Student: The target is phenylacetate-CoA oxygenase subunit PaaJ: MTKEAIYSILEAVTDPEIPVITIAELGILRDVAIDEAQQTITVYITPTYNGCPATDVIAHTVRKTLEDAGYDKVKVVSLIDPAWTTDWITAEGRQKLLEYGIAPPAESTTDASFLSGKSPVVHCPQCGSDQTELVSRFGSTPCKALYKCNTCHEPFDYFKCH

The starting minibinder is: MKFHLTAYNADTGELIAETNADIKSPGRDEDFLKMRALNRFHRRLVVLGLLPPNVIMSVRAGGKPADIYRVVWTEDKGYKFTRLN

In silico complex, binder last:
Amino acid sequence: MTKEAIYSILEAVTDPEIPVITIAELGILRDVAIDEAQQTITVYITPTYNGCPATDVIAHTVRKTLEDAGYDKVKVVSLIDPAWTTDWITAEGRQKLLEYGIAPPAESTTDASFLSGKSPVVHCPQCGSDQTELVSRFGSTPCKALYKCNTCHEPFDYFKCH
Amino acid sequence: MKFHLTAYNADTGELIAETNADIKSPGRDEDFLKMRALNRFHRRLVVLGLLPPNVIMSVRAGGKPADIYRVVWTEDKGYKFTRLN
Repeated sequence: MTKEAIYSILEAVTDPEIPVITIAELGILRDVAIDEAQQTITVYITPTYNGCPATDVIAHTVRKTLEDAGYDKVKVVSLIDPAWTTDWITAEGRQKLLEYGIAPPAESTTDASFLSGKSPVVHCPQCGSDQTELVSRFGSTPCKALYKCNTCHEPFDYFKCH
Repeated sequence: MKFHLTAYNADTGELIAETNADIKSPGRDEDFLKMRALNRFHRRLVVLGLLPPNVIMSVRAGGKPADIYRVVWTEDKGYKFTRLN
């Protein structure tokens, strides 16, 4: 077994809340370790925010996907540190998010979270405008918020980051 | 690619909305385009204030069978989509 083979199999694993996008494209898949002596595989994932209910679903899907491919000693470890960051989303992942009508998480600063409830500016994925407003803190799933663009009038989701 | 979309109140059976969508994303497969159409339709209905808590939504490409979803709102989790077929 090789890391390359495992990564190739895991390309089939998608985010349960954005099923058109893979966990690799979202930067959730962090690393694969192989213990050659024990023939065990450890897959490291990082959720996009603490307490995300999708984390357990992703871990189960990773294990099941590798088991179905013939690997019977699979461990999935959820990493809390370093925290997930938007920098880990691949270029393809960002393009898919925009085409799907989801604004990717803005990079937040710790100081903003301390000082106020100020939200980052969210840009419309359709037209790029910063004239956007929150419609609902729940979009099509719990991990997304619903916004409306006041320039092109298209509603869109914002991918929340905690 | 062109899709036909419907939304019904799942408790009453009444039609909420019906529309056609033409989704243009070169290089994306049909499932990507279909889900984009469905999510856009859903977002628009939410903004308009038209969705009851329990909805049946469908999306169809051409003459193919529709993909059918139950869409349920809860106060603590927002909307949840469940594929029915």

Tutor: All the structures and binding outcomes here are computed predictions, not measurements.

Student: Does the candidate with F32Y and Y79N outperform the starting design?

Tutor: No, it is predicted to bind worse. Binder Phe32, on the first helix, rests against target Val20, Lys96, Glu99 and Tyr100, while binder Tyr79 only grazes the Gly139–Pro142 loop. The candidate has no reliable pose, so neither edit can be singled out.

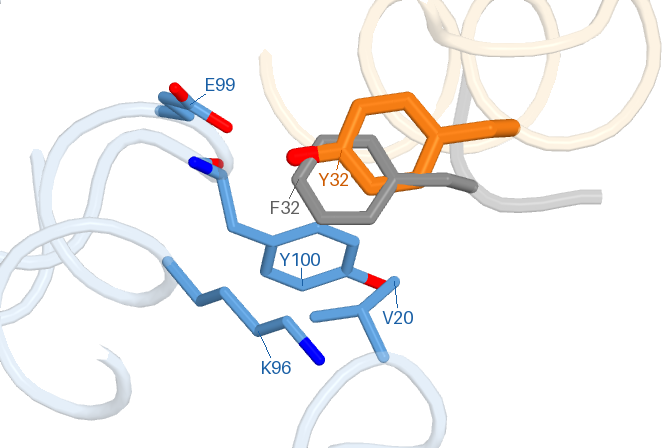
F32Y beside target Val20, Lys96, Glu99 and Tyr100, with the old side chain gray, the new one orange and target residues blue. Only one of the repeated predictions is pictured each time, with dashes for its possible hydrogen bonds; the description keeps to bonds found in a majority of the models.

Student: What is the binding outcome of R40Y with R43E?

Tutor: A predicted reduction, again without a trustworthy pose. Binder Arg40 lies against target Glu154. Binder Arg43 hydrogen-bonds to the backbone of target Tyr100 and Gly101 and forms a salt bridge with Asp157. Glutamate would plausibly repel that aspartate, though Tyr40 may share the blame.

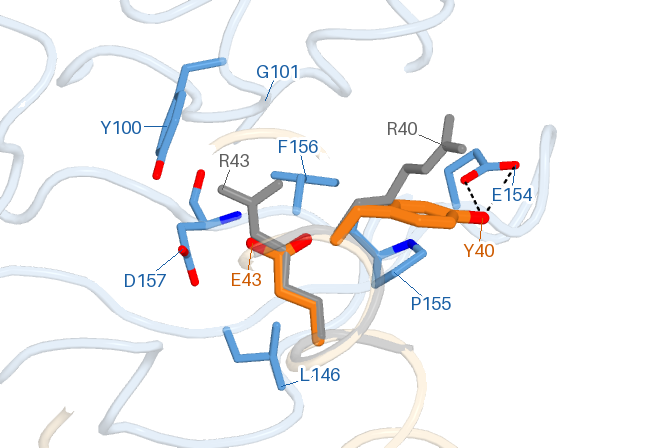
R43E and R40Y near target Tyr100, Gly101, Leu146 and Glu154–Asp157.

Student: Suppose we introduce R40G and L48D. What happens?

Tutor: Predicted binding rises sharply, making this the incumbent. Binder position 40 stops touching target Glu154, and 48 has no lasting contact either way. Elsewhere, binder Met35's backbone gains a hydrogen bond to target Tyr100, Arg44 gains one to the His153 backbone, and Val47 reaches Leu146. Perhaps the helix settles better without Arg40, but the edits come together.

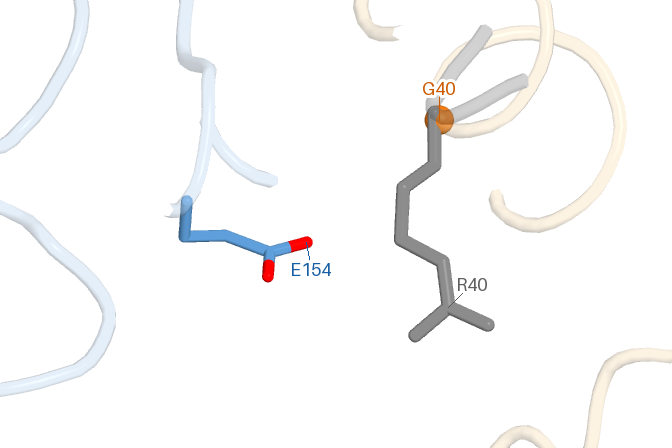
R40G opposite target Glu154.

Student: Does R36K beat that incumbent?

Tutor: No, it underperforms in the predictions. Binder Lys36 keeps arginine's hydrogen bond to the target Glu99 backbone and its contact with Tyr100, but binder Met35's backbone hydrogen bond disappears. Arginine's broader tip may fit better, though the contacts explain little.

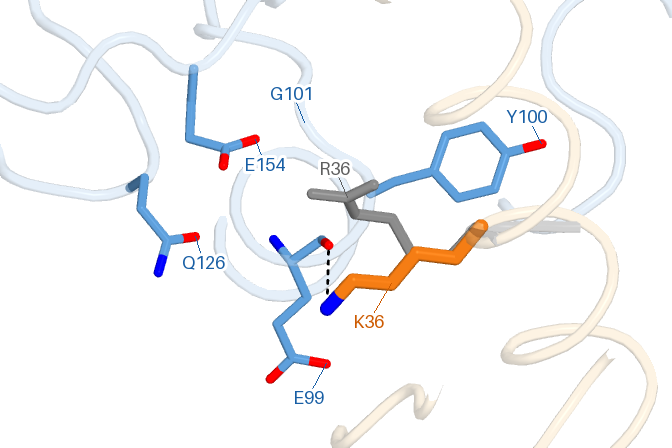
R36K with target Glu99, Tyr100, Gly101, Gln126 and Glu154.

Student: What comes of R36Y with G78E?

Tutor: A large predicted reduction, with no dependable pose. Tyrosine replaces the flexible cation beside target Glu99, and glutamate adds bulk and charge where binder Gly78 skims target Phe138. Either could be disruptive.

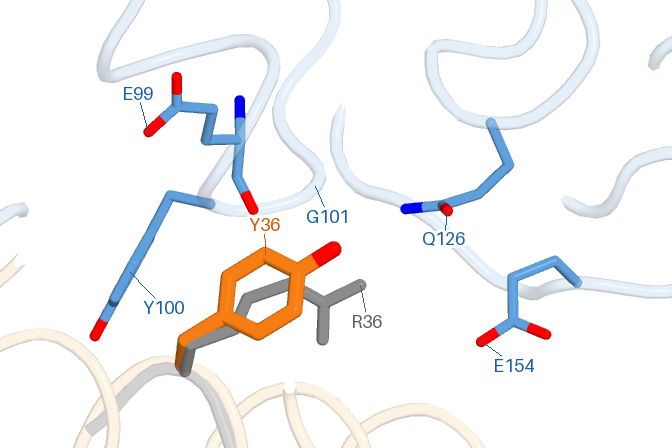
R36Y laid onto the earlier design's pose, near target Glu99–Gly101, Gln126 and Glu154.

Student: What happens if we introduce S25L?

Tutor: Predicted binding increases, and the edit is kept. Binder Ser25, in a loop, hardly reaches target Glu99, whereas leucine lies against it, probably covering its nonpolar stem. Binder Met35's backbone hydrogen bond is lost here too, so that bond seems dispensable.

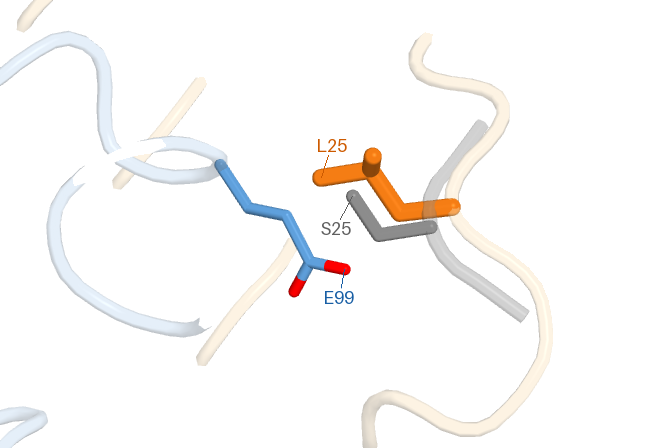
S25L beside target Glu99.

Student: Does G40R outperform the incumbent?

Tutor: No, predicted binding is weaker, even though the restored binder Arg40 forms a salt bridge with target Glu154, which glycine does not touch. This suggests that R40G contributed to the earlier gain, and that room matters more here than charge pairing.

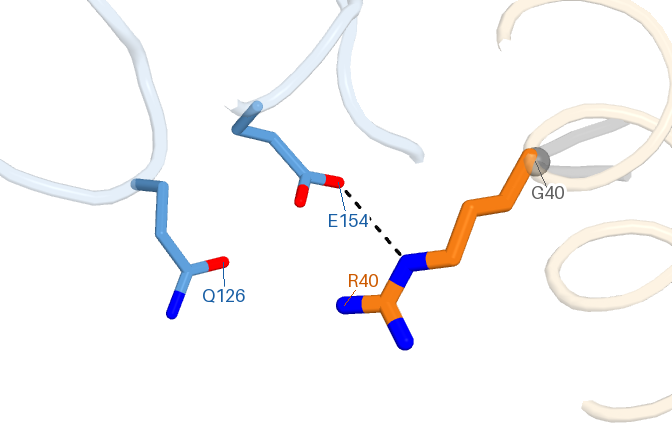
G40R near target Gln126 and Glu154.

Student: What is the outcome of R43L with V47L?

Tutor: A predicted reduction. Binder Leu43 still touches target Pro155, Phe156 and Asp157, but cannot make arginine's hydrogen bonds or salt bridge. Binder Leu47 keeps target Val135 and trades Leu146 for Lys148 and Pro155. Binder Asn39 also loses its hydrogen bond to target Tyr100. The missing polar contacts are a likely cause, though V47L may contribute.

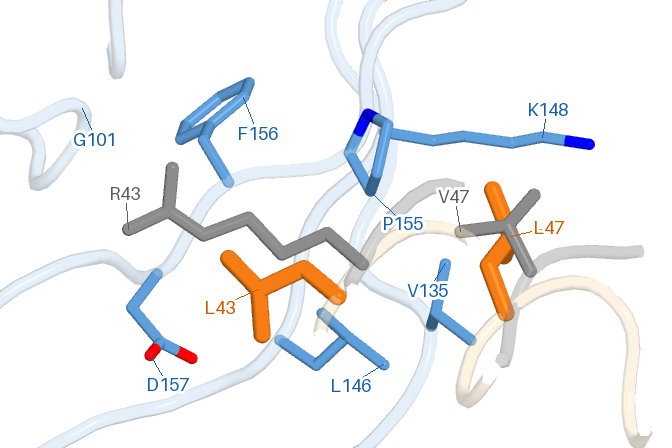
R43L and V47L among target Gly101, Val135, Leu146, Lys148 and Pro155–Asp157.

Student: If we introduce R43M and K77P, what happens?

Tutor: Predicted binding decreases. Binder Met43 fits against target Leu146, Pro155 and Phe156, again without arginine's polar contacts. On the binder's fifth strand, position 77 shifts from target Pro142 to Phe138. Binder Met35 gains target Val20, but Phe32's contact and Asn39's hydrogen bond with Tyr100 vanish. Nonpolar packing seems insufficient at 43, although the proline complicates that reading.

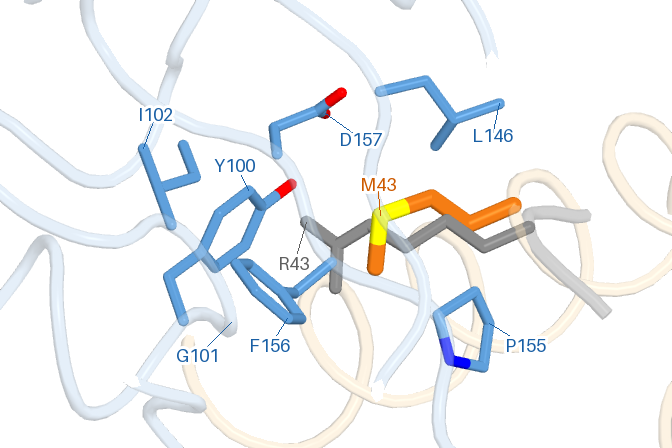
R43M with target Tyr100–Ile102, Leu146 and Pro155–Asp157.

Student: Is L25E with K77E better than the incumbent?

Tutor: No, it is predicted to be far worse, and its pose is uncertain. Binder Glu25 would put negative charge where leucine meets target Glu99, inviting repulsion. K77E reverses the charge beside target Pro142. Their separate effects are unknown.

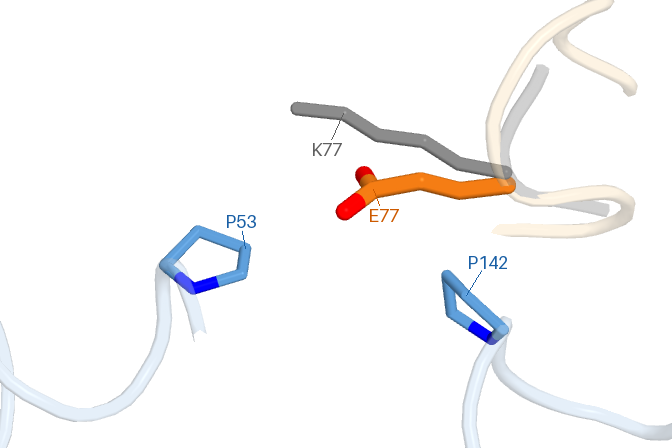
K77E laid onto the earlier design's pose, near target Pro53 and Pro142.

Student: What does V46I do to binding?

Tutor: No meaningful shift is predicted, so valine stays. Either binder side chain rests on target Leu146, and the extra carbon finds no new partner.

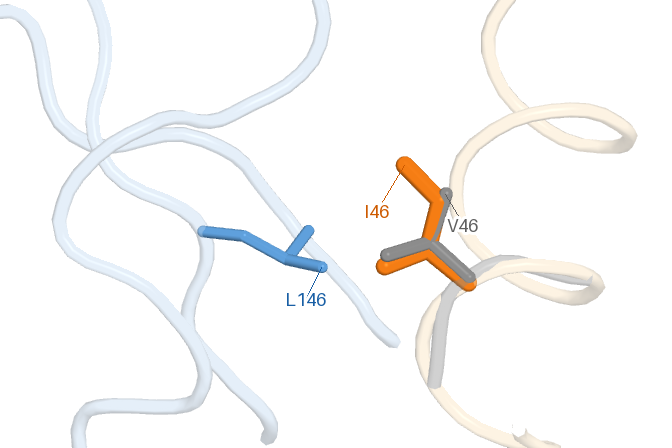
V46I against target Leu146.

Student: Say we introduce F32S and R44F. What follows?

Tutor: Predicted binding falls steeply, leaving no credible pose. Serine removes the binder ring that lies against target Val20 and Tyr100. Phenylalanine cannot donate a side-chain hydrogen bond, as binder Arg44 presumably does to the target His153 backbone beside Pro155. Both losses could matter.

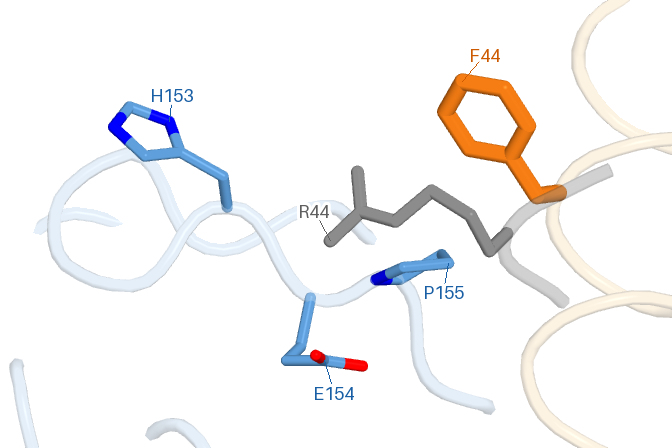
R44F near target His153, Glu154 and Pro155.

Student: Does D31F with K77Q outperform the incumbent?

Tutor: Yes, it is predicted to bind better, and both edits carry forward. Binder Asp31 has no stable contact, but Phe31 meets target Pro19 and Val20, and binder Met35 now reaches Val20 too. Binder Gln77 touches target Pro142 as lysine did. Covering the nonpolar loop is a plausible explanation, but neither edit is isolated.

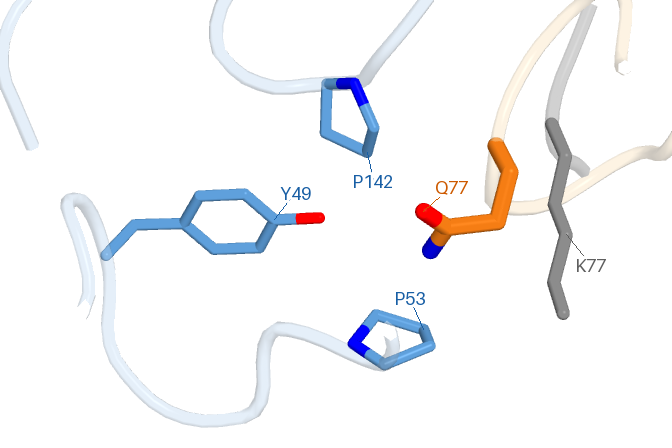
K77Q with target Tyr49, Pro53 and Pro142.

Student: What is the binding outcome of G40E?

Tutor: A predicted reduction. Binder Glu40 brings like charge close to target Glu154, and the incumbent's salt bridge between binder Arg36 and Glu154 is lost. Since arginine also fares worse than glycine here, bulk may hurt as well as repulsion.

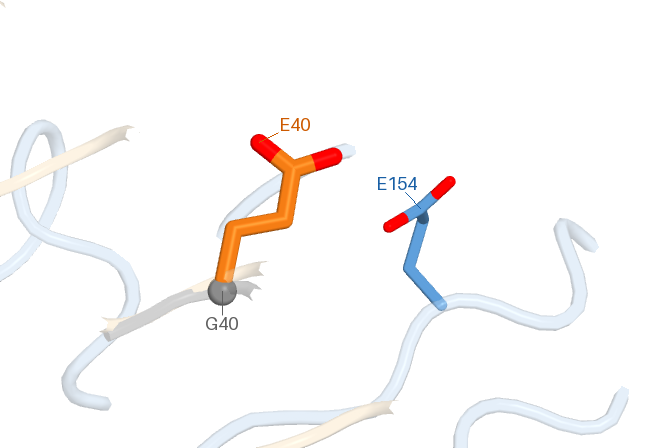
G40E opposite target Glu154.

Student: And if we introduce M35N and R36K?

Tutor: Predicted binding decreases. Binder Asn35 still touches target Val20 and Tyr100, but is more polar than methionine. Binder Lys36 keeps the Glu99 backbone hydrogen bond and lacks the Glu154 salt bridge, while binder Val47 gains target Lys148. R36K was already unfavorable alone, so M35N's effect is unclear.

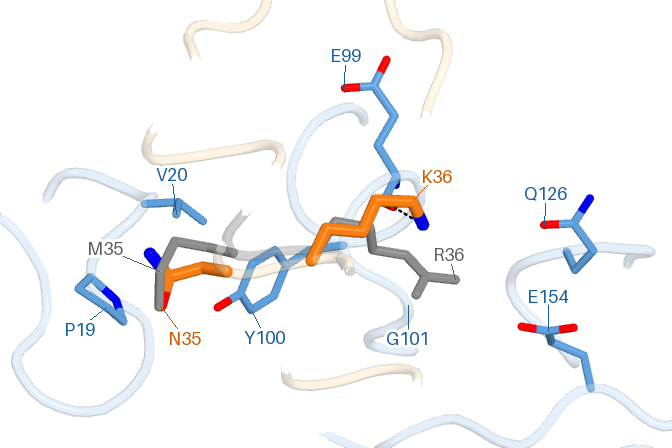
R36K and M35N among target Pro19, Val20, Glu99–Gly101, Gln126 and Glu154.

Student: Does N39M improve on the incumbent?

Tutor: No, it underperforms in the predictions, and the binder adopts a different pose. Binder Asn39 packs against target Tyr100 and hydrogen-bonds to it, whereas Met39 ends up by target Glu17, Pro53 and Ala54. The original site may prefer a polar side chain.

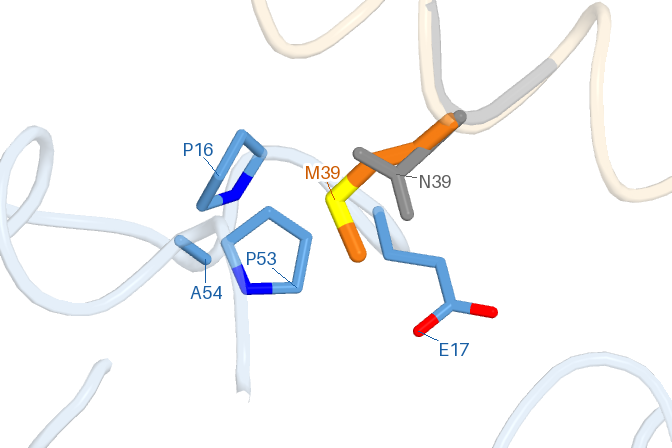
N39M with the old binder laid onto the new pose, near target Pro16, Glu17, Pro53 and Ala54.

Student: What is the outcome of N39Q?

Tutor: No meaningful predicted shift, so asparagine stays. Binder Gln39 still lies against target Tyr100 without the hydrogen bond, and binder Arg43 loses some packing against target Asp157. That hydrogen bond is apparently not essential.

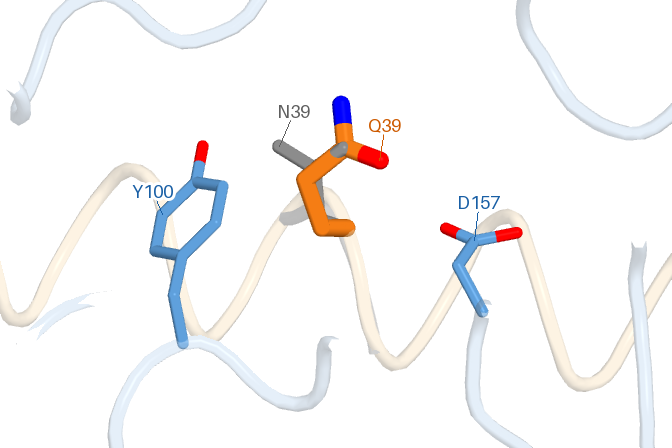
N39Q with target Tyr100 and Asp157.

Student: Which design is best overall?

Tutor: The one carrying S25L, D31F, R40G, L48D and K77Q. It is predicted to bind far better than the start, with a confidently modelled interface: MKFHLTAYNADTGELIAETNADIKLPGRDEFFLKMRALNGFHRRLVVDGLLPPNVIMSVRAGGKPADIYRVVWTEDQGYKFTRLN

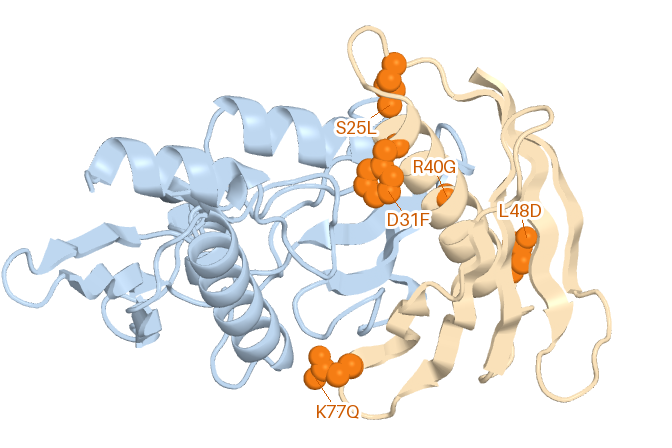
The final complex, with the target pale blue, the binder pale orange and side chains that differ from the start as orange spheres.

Student: So what does this target want from a binder?

Tutor: The predictions favor an interface carried mainly by the first helix. Binder Phe31, Phe32 and Met35 give nonpolar cover to the patch formed by target Pro19, Val20 and Tyr100, with an amide at 39 alongside. Small branched side chains at 46 and 47 suit target Leu146.

Binder arginines supply the polar contacts: Arg43 to target Asp157 and the Tyr100–Gly101 backbone, Arg36 to Glu154 and the Glu99 backbone, Arg44 to the His153 backbone, and Arg28 to Glu92 and Glu99. At the edges, binder Leu25 meets target Glu99, Trp73 meets Phe138 and Gln77 meets Pro142, though binder positions 28 and 73 are never varied.

The predictions favor glycine at 40, and disfavor lysine at 36 and methionine at 39. From paired edits, and so less certainly, they also argue against replacing Phe32, Arg43 or Arg44, and against acidic side chains facing the target's acidic residues.